# Design review: a minibinder for a bacterial Activator of Hsp90 ATPase-like protein

The binder covered a surface of the bacterial Activator of Hsp90 ATPase-like protein where an exposed strand near the N-terminus lay beside a helix. No assay was run, so every structure and binding effect here is a model's prediction.

Target sequence: MGKIEHEVWIDAAPERIYELLRSAEGISTWWDQQTKVDTSEGVVFEHSPGPEHGVVQFLVLESQPALIRWKCISKHPPDVPASEWTGTEIQFHIGSRSTSVPATQKWAAEFPIQTVLKLKHLGWQEGAKFLPFCNFAWAAVLTNLTKRAVGGDA

Starting binder, 76 residues: MKSLVEKIKEEFPEYSDEELKEIIKENFNGKITASFLIRPDGIYLKLTIKNEKGEKVEGEWKITDEDFEELREILR

Structure prediction before any mutation:
């Protein structure tokens, strides 16, 4: 089975990253518009990338400060990239790292603790034709997340 | 200014430009994990490439906005 994996180092607190990932409002600040729907199966985020793509539905499997897991449960026509997301799982792993520099560069290169965010998008079927595009698109989306987290609303 | 393919070619001069573009596409097919490292100082692309001995090695290249667009064109 195919996968997409990216790693992001962010000069922001892990709690800030979790807030941007845990709610439809937070996600909408760096990605396409999303709304929250409560269902009998759990919380669903409805992602609206545009009318030609339909509404992508993510069932929230887990939402914790260190780990967020979504399952794509919506179905789509085969000609749109979201058609290959059905049944896949998107995971955000939120951790931290510390950075150290030699004392001779303390002022210029001393870094605070950074968030390490790992994206995993798992369960792609063999021969998925949109996987290469989505791999690239995830990098762009995560870059926007970084900009929002660092530049944010103070 | 060196293109992304030219940057890779400096470490893997045995490949033509067209061969490197195909290697990039293969790295994004899901069997090989091409990944981005998004850091405060820039974005880095990781690829797995077969060297002259036939061994798979990982390379890492800092990419610019122009490299991103080149990558988009390669992946279409």
């Amino acid at each position: 089975m195919g996968k997409i994996e990216h790693e992001v180092w962010i000069d922001a607190a892990p709690e800030r990253i979790y807030e941007l990932l845990r709610s439809a409002e937070g996600i909408s600040t760096w990605w396409d518009q999303q709304t929250k729907v409560d269902t009998s199966e759990g919380v669903v985020f409805e992602h609206s990338p545009g009318p030609e793509h339909g509404v992508v539905q993510f069932l929230v499997l887990e939402s914790q400060p260190a780990l967020i897991r979504w399952k794509c449960i919506s179905k789509h026509p085969p000609d749109v990239p979201a058609s290959e997301w059905t049944g896949t799982e998107i995971q955000f792993h939120i951790g931290s790292r510390s950075t150290s520099v030699p004392a001779t560069q303390k002022w210029a290169a001393e870094f605070p603790i950074q968030t390490v965010l790992k994206l995993k998008h798992l369960g792609w079927q063999e021969g998925a034709k949109f996987l290469p595009f989505c791999n690239f698109a995830w990098a762009a989306v995560l870059t926007n997340l970084t900009k929002r987290a660092v530049g944010g609303d103070a | 200014m060196k293109s992304l393919v030219e940057k890779i070619k400096e470490e893997f001069p045995e490949y033509s430009d067209e061969e490197l573009k195909e290697i990039i596409k293969e790295n994004f097919n899901g069997k090989i994990t091409a990944s981005f490292l998004i850091r405060p100082d820039g974005i880095y692309l990781k690829l797995t490439i077969k060297n002259e001995k036939g061994e798979k090695v990982e390379g890492e290249w800092k990419i610019t906005d122009e490299d991103f667009e080149e990558l988009r064109e390669i992946l279409r």

The binder's first strand paired with the target's strand around Glu7 and Trp9, while its second and third helices met the target's helix around Pro132, Asn135 and Phe136. Each variant was made from, and compared with, the best design so far, called the parent.

## I38W

The binder's Ile38, in its first strand, made backbone hydrogen bonds with the target's Glu7 and Trp9 and packed against Val8, Ala139 and Leu142. With tryptophan there, predicted affinity fell. No reliable pose emerged, perhaps because the indole was too bulky for the space between the target's strand and helix.

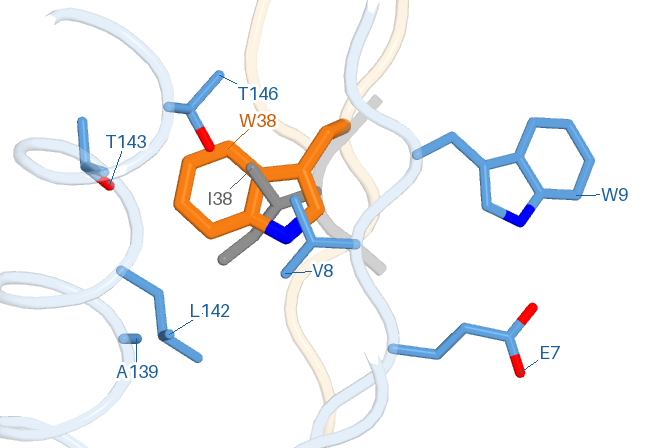
I38W near the target's Val8, Ala139 and Leu142, with the old side chain gray, the new one orange and target residues blue. Only one of the repeated predictions is pictured each time, with dashes for its possible hydrogen bonds; the text counts only contacts that most of the models share.

## I38E

The same isoleucine, with its nonpolar neighbours, was swapped for glutamate. Predicted affinity fell sharply, and the binder could not be placed with confidence. Burying a charge among hydrocarbon side chains was probably costly.

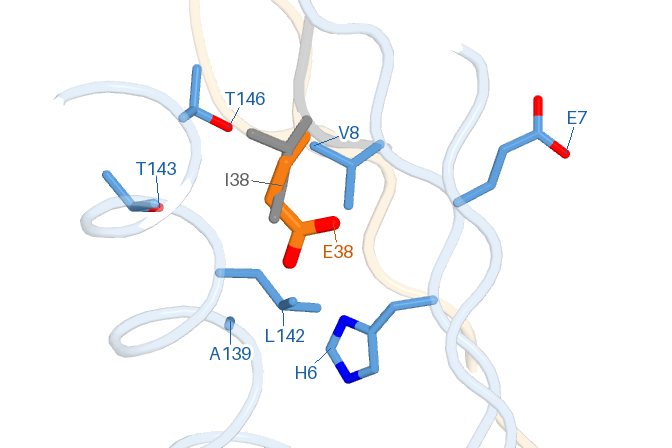
I38E beside the target's Val8, Ala139 and Leu142.

## R39N

Next along the strand, the binder's Arg39 lay against the target's Trp9. Asparagine left predicted affinity essentially unchanged, and the parent was retained. Asn39 still touched Trp9, and the binder's Pro40 gained contact with the target's Trp107. Arginine's length and charge seemed dispensable.

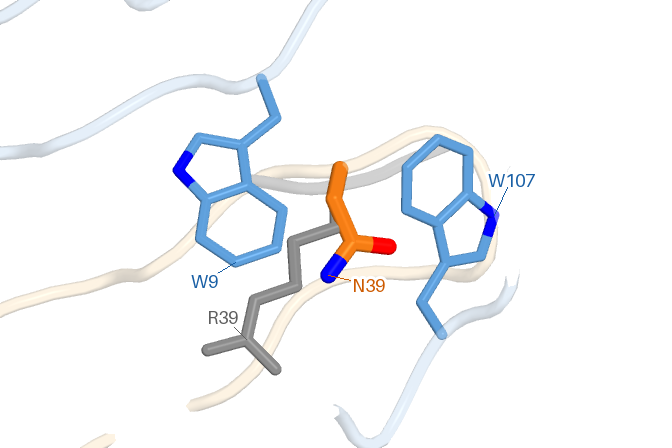
R39N with the target's Trp9 and Trp107.

## I38V and R72Y

This variant shortened the binder's Ile38, which touched the target's Val8, Ala139 and Leu142, and replaced Arg72, which met the target's Phe136 from the third helix. Predicted affinity dropped, and the pose was uncertain. Valine may have underfilled the site, but the tyrosine could also have been responsible.

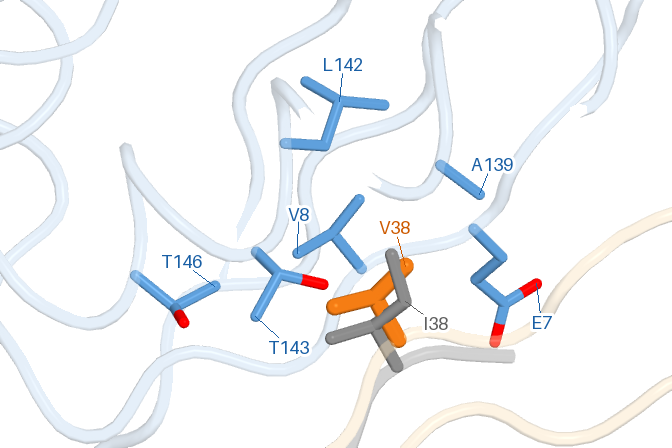
I38V near the target's Val8, Ala139 and Leu142.

## I38T

Threonine kept Ile38's branching but offered a hydroxyl to the same nonpolar patch. The swap lowered predicted affinity and gave no dependable pose. A smaller, more polar side chain probably packed less well, so branching alone seemed insufficient.

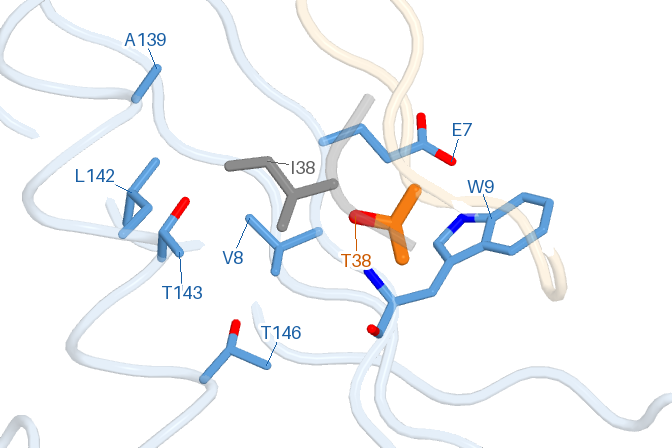
I38T, laid onto the parent's pose, near the target's Val8, Ala139 and Leu142.

## N29A and N51D

Asn29, in the binder's second helix, grazed the target's Leu131 and Pro132, while Asn51, in its second strand, made no lasting contact. Predicted affinity rose greatly, and this variant became the parent. Ala29 only brushed Leu131, and Asp51 stayed clear, so contacts did not explain the gain. Alanine may have steadied the helix, though neither swap was tried alone.

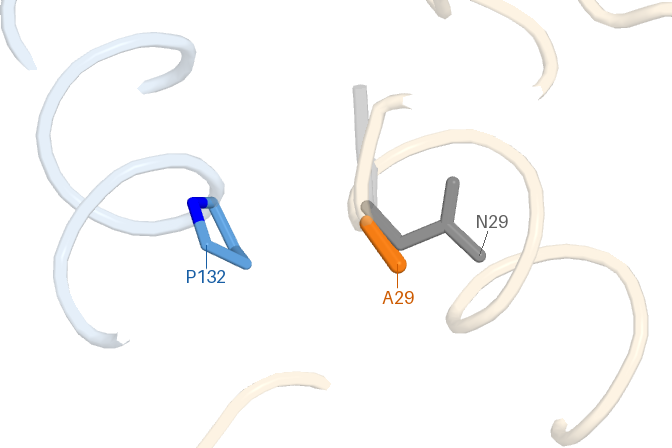
N29A beside the target's Pro132.

## P40N

Pro40, in the loop after the binder's first strand, rested on the target's Trp9, Asp11 and Trp107. Asparagine brought a steep fall in predicted affinity and left the pose unresolved. Proline's ring likely both stiffened the loop and supplied a nonpolar face for the tryptophans.

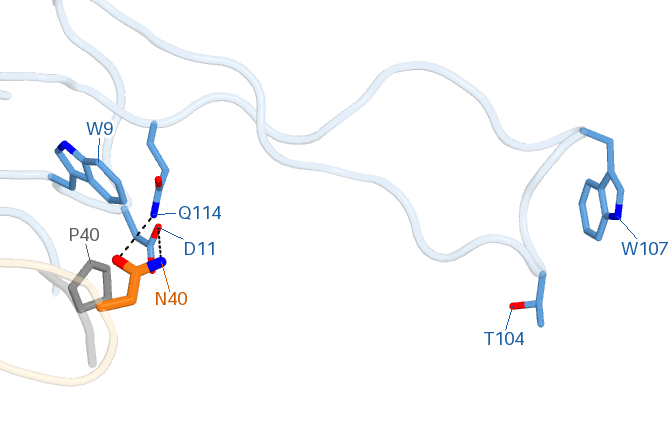
P40N among the target's Trp9, Asp11 and Trp107.

## A29I

The binder's Ala29 had only a glancing contact with the target's Leu131. With isoleucine, predicted affinity fell far below the parent's. Ile29 did pack on the target's Pro132, but branching so close to the backbone may have strained the helix or its fit.

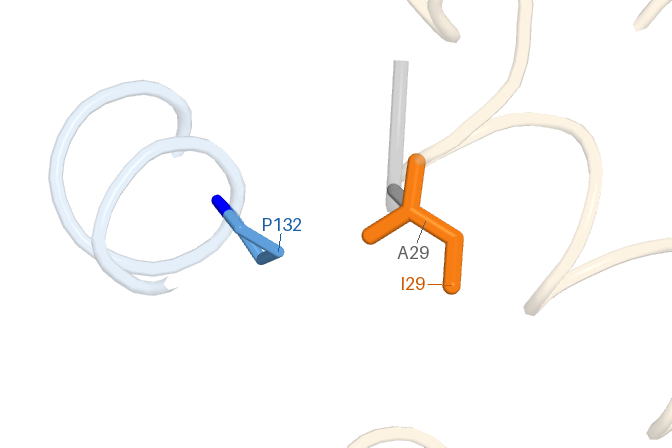
A29I next to the target's Pro132.

## A34K

Ala34, in the loop before the binder's first strand, formed a backbone hydrogen bond to the target's Asn135. Predicted affinity declined with lysine. Lys34 made a salt bridge to the target's Glu7, while the binder's Phe28 bonded to Asn135 and its Ile43 reached the target's Thr143. However, the binder's Phe36 lost its backbone pairing with Glu7, suggesting that the salt bridge came at the expense of strand alignment.

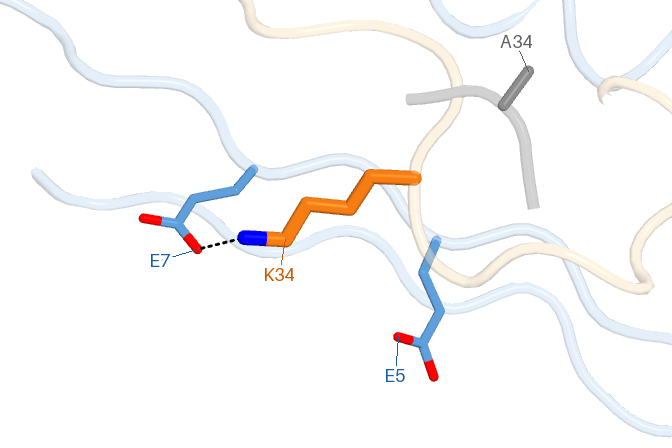
A34K with the target's Glu5 and Glu7, the old binder laid onto the new pose.

## F36I and I38Q

The binder's Phe36 packed on the target's His6, Phe136 and Ala139 and made backbone bonds to His6 and Glu7. It was swapped along with Ile38, the neighbour of the target's Val8. Predicted affinity plunged, with no trustworthy pose. Losing the ring and introducing a polar amide could each have harmed the packing.

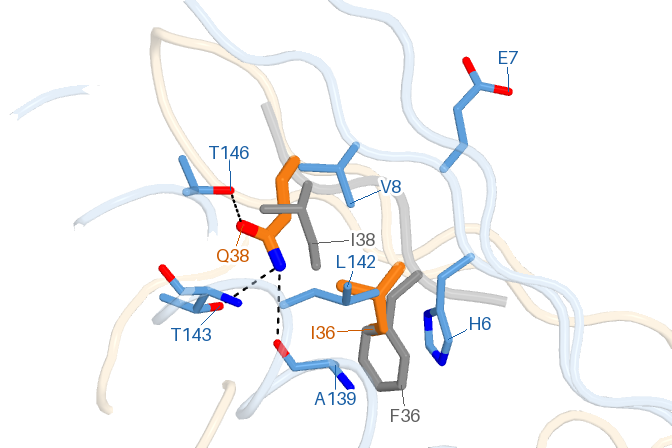
F36I and I38Q near the target's His6, Val8 and Ala139.

## P40N and D41Y

The binder's Pro40 again gave up its place on the target's Trp9, Asp11 and Trp107, this time alongside a swap of Asp41, which had no stable contact. The fall in predicted affinity was large. Asn40 kept only Asp11, and Tyr41 skimmed Trp9. Since P40N alone had done similar damage, the lost proline was the likelier cause.

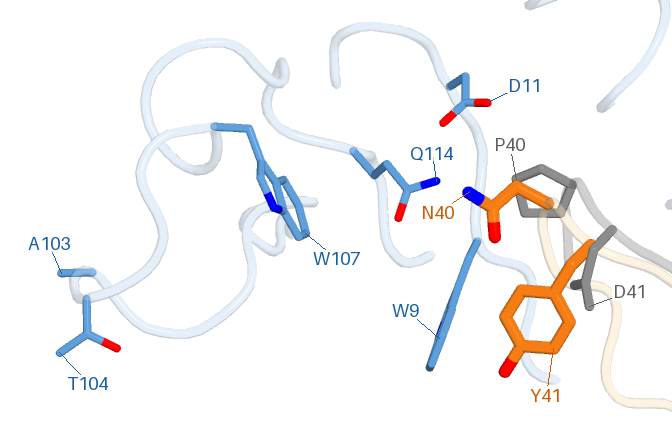
P40N and D41Y near the target's Trp9, Asp11 and Trp107.

## F36Y

This swap added just a hydroxyl to the binder's Phe36, which sat against the target's His6, Phe136 and Ala139. Predicted affinity dropped heavily, and no convincing pose was found. The site may have lacked either room or a hydrogen-bond partner for the hydroxyl.

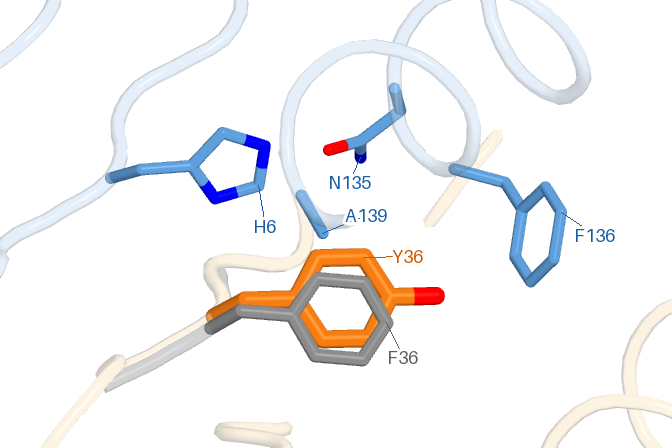
F36Y among the target's His6, Phe136 and Ala139.

## L37Q and I38T

The binder's Leu37 lay on the target's Glu7, and Ile38 on Val8, Ala139 and Leu142. Making both polar cut predicted affinity severely and left the placement uncertain. I38T alone had cost less, hinting that Leu37 also mattered, although that comparison involved an earlier parent.

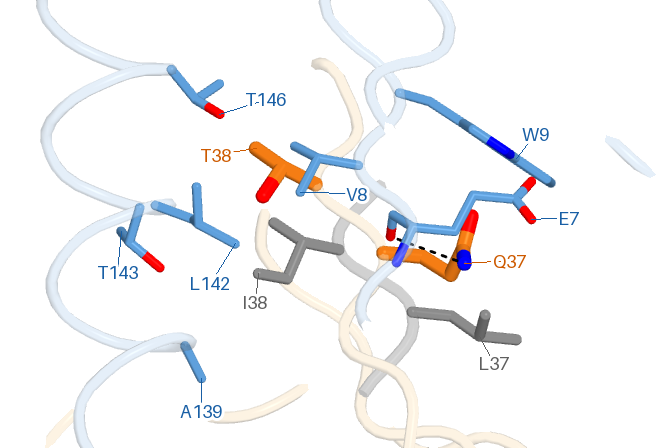
L37Q and I38T near the target's Glu7, Val8 and Leu142.

## D41S

The binder's loop residue Asp41 had no consistent target contact. Serine raised predicted affinity and was carried forward. Ser41 made no steady contact either, but the binder's Ser35 gained a hydrogen bond to the backbone of the target's Glu5. Any benefit was probably indirect, perhaps through the loop's shape or reduced negative charge.

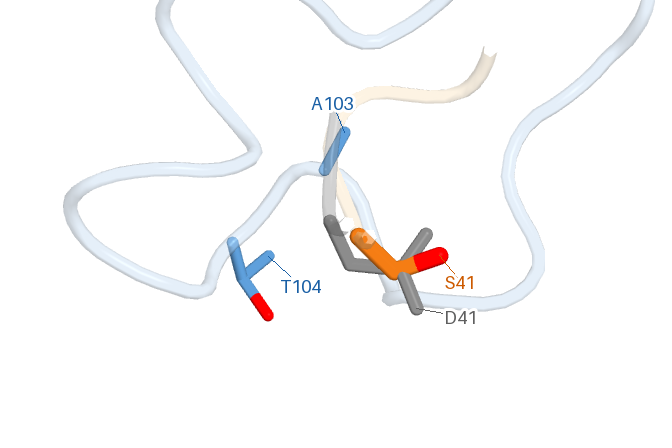
D41S with the target's Ala103 and Thr104.

## I32Y and F68L

Neither the binder's loop residue Ile32 nor its third-helix Phe68 touched the target steadily in this parent, although Phe68 had originally met the target's Phe136. Predicted affinity rose, and both swaps were kept. Tyr32 made no regular contact, Leu68 grazed Phe136, and the binder's Thr33 lost a hydrogen bond to the backbone of the target's Lys3. These contacts neither explained the rise nor singled out one swap.

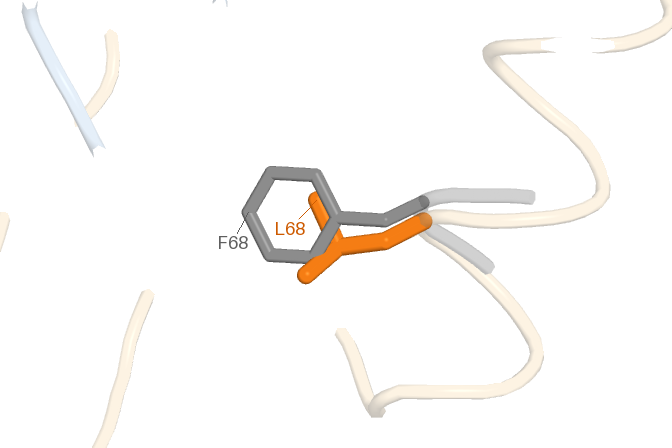
F68L, with no target residue close enough to be drawn.

## L71D

Leu71, in the binder's third helix, packed against the target's Phe136. Aspartate sent predicted affinity sharply down. Asp71 still touched the ring, and the binder's Leu75 gained the target's Pro132, but a carboxylate was probably a poor partner for an aromatic face and a poor helix former.

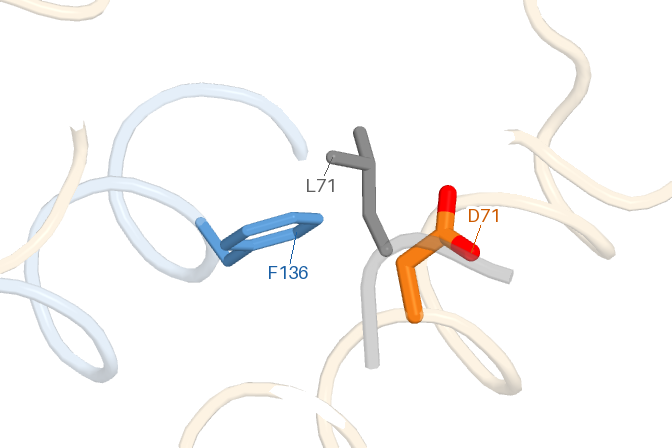
L71D beside the target's Phe136.

## A29F

In this parent, the binder's Ala29 lightly touched the target's Leu131 and Pro132. Predicted affinity rose with phenylalanine, making this variant the parent. Phe29 packed on the target's Gly127 and Pro132 and formed a backbone hydrogen bond with Gly127. Given the isoleucine result, shape seemed to matter more than hydrophobicity: a flat ring, branching farther from the backbone, could reach the target's loop.

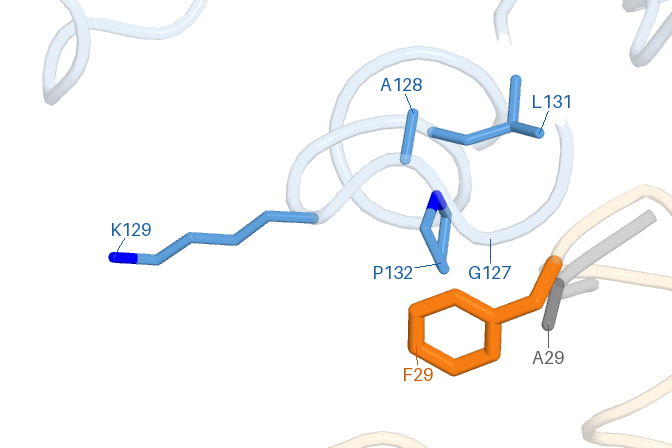
A29F near the target's Gly127, Leu131 and Pro132.

## L71Y and R72L

The binder's Leu71 rested on the target's Phe136, which Arg72 now only brushed. Together, the swaps lowered predicted affinity substantially. Leu72 packed on Phe136, while Tyr71 merely grazed the target's Asn135. The binder's Phe28, Ile38 and Leu75 gained the target's Leu131, Leu142 and Pro132, respectively, but Phe28 lost Phe136 and Phe29 lost its hold on Gly127. The helices had probably shifted, though neither swap could be blamed alone.

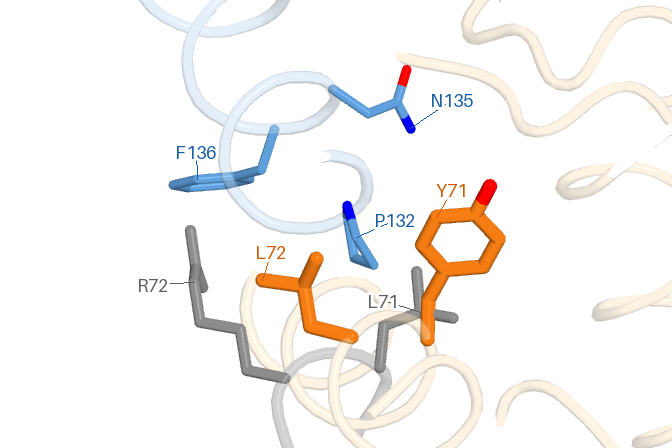
L71Y and R72L near the target's Pro132, Asn135 and Phe136.

## The final design

The best design was the A29F variant, which differed from the start by N29F, I32Y, D41S, N51D and F68L. Its predicted affinity was far higher, and its modelled interface was confident.

Final sequence: MKSLVEKIKEEFPEYSDEELKEIIKENFFGKYTASFLIRPSGIYLKLTIKDEKGEKVEGEWKITDEDLEELREILR

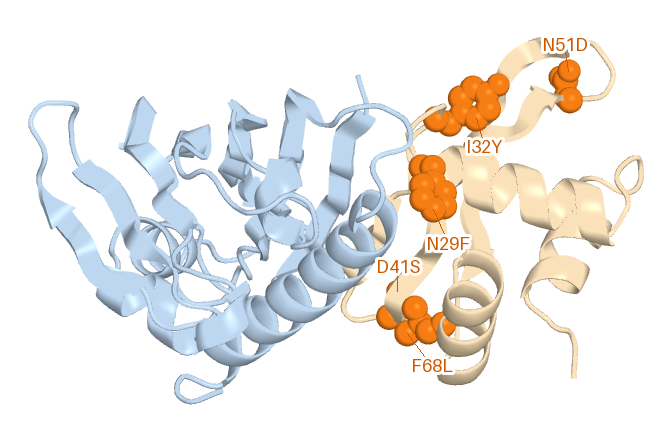
The whole final complex, with the target pale blue, the binder pale orange and side chains that differ from the start as orange spheres.

## What this target wants

The predictions favored a binder strand paired with the target's Glu7 and Trp9, carrying Phe36 against His6, Phe136 and Ala139, and Ile38 against Val8 and Ala139. Every variant that altered either binder residue lowered predicted affinity. Pro40 was preferred beside the target's Trp9, while binder position 39 tolerated asparagine and position 41 favored serine over aspartate.

On the helical side, the predictions favored phenylalanine at binder position 29, reaching the target's Gly127 and Pro132, and leucine at position 71. In the final model, the binder's Phe28, Leu68 and Leu75 joined it around the target's Phe136.

The predictions argued against charge, polarity or extra bulk at binder position 38, a hydroxyl on the ring at 36, aspartate at 71, isoleucine at 29, and a lysine at 34 that traded backbone pairing for a salt bridge.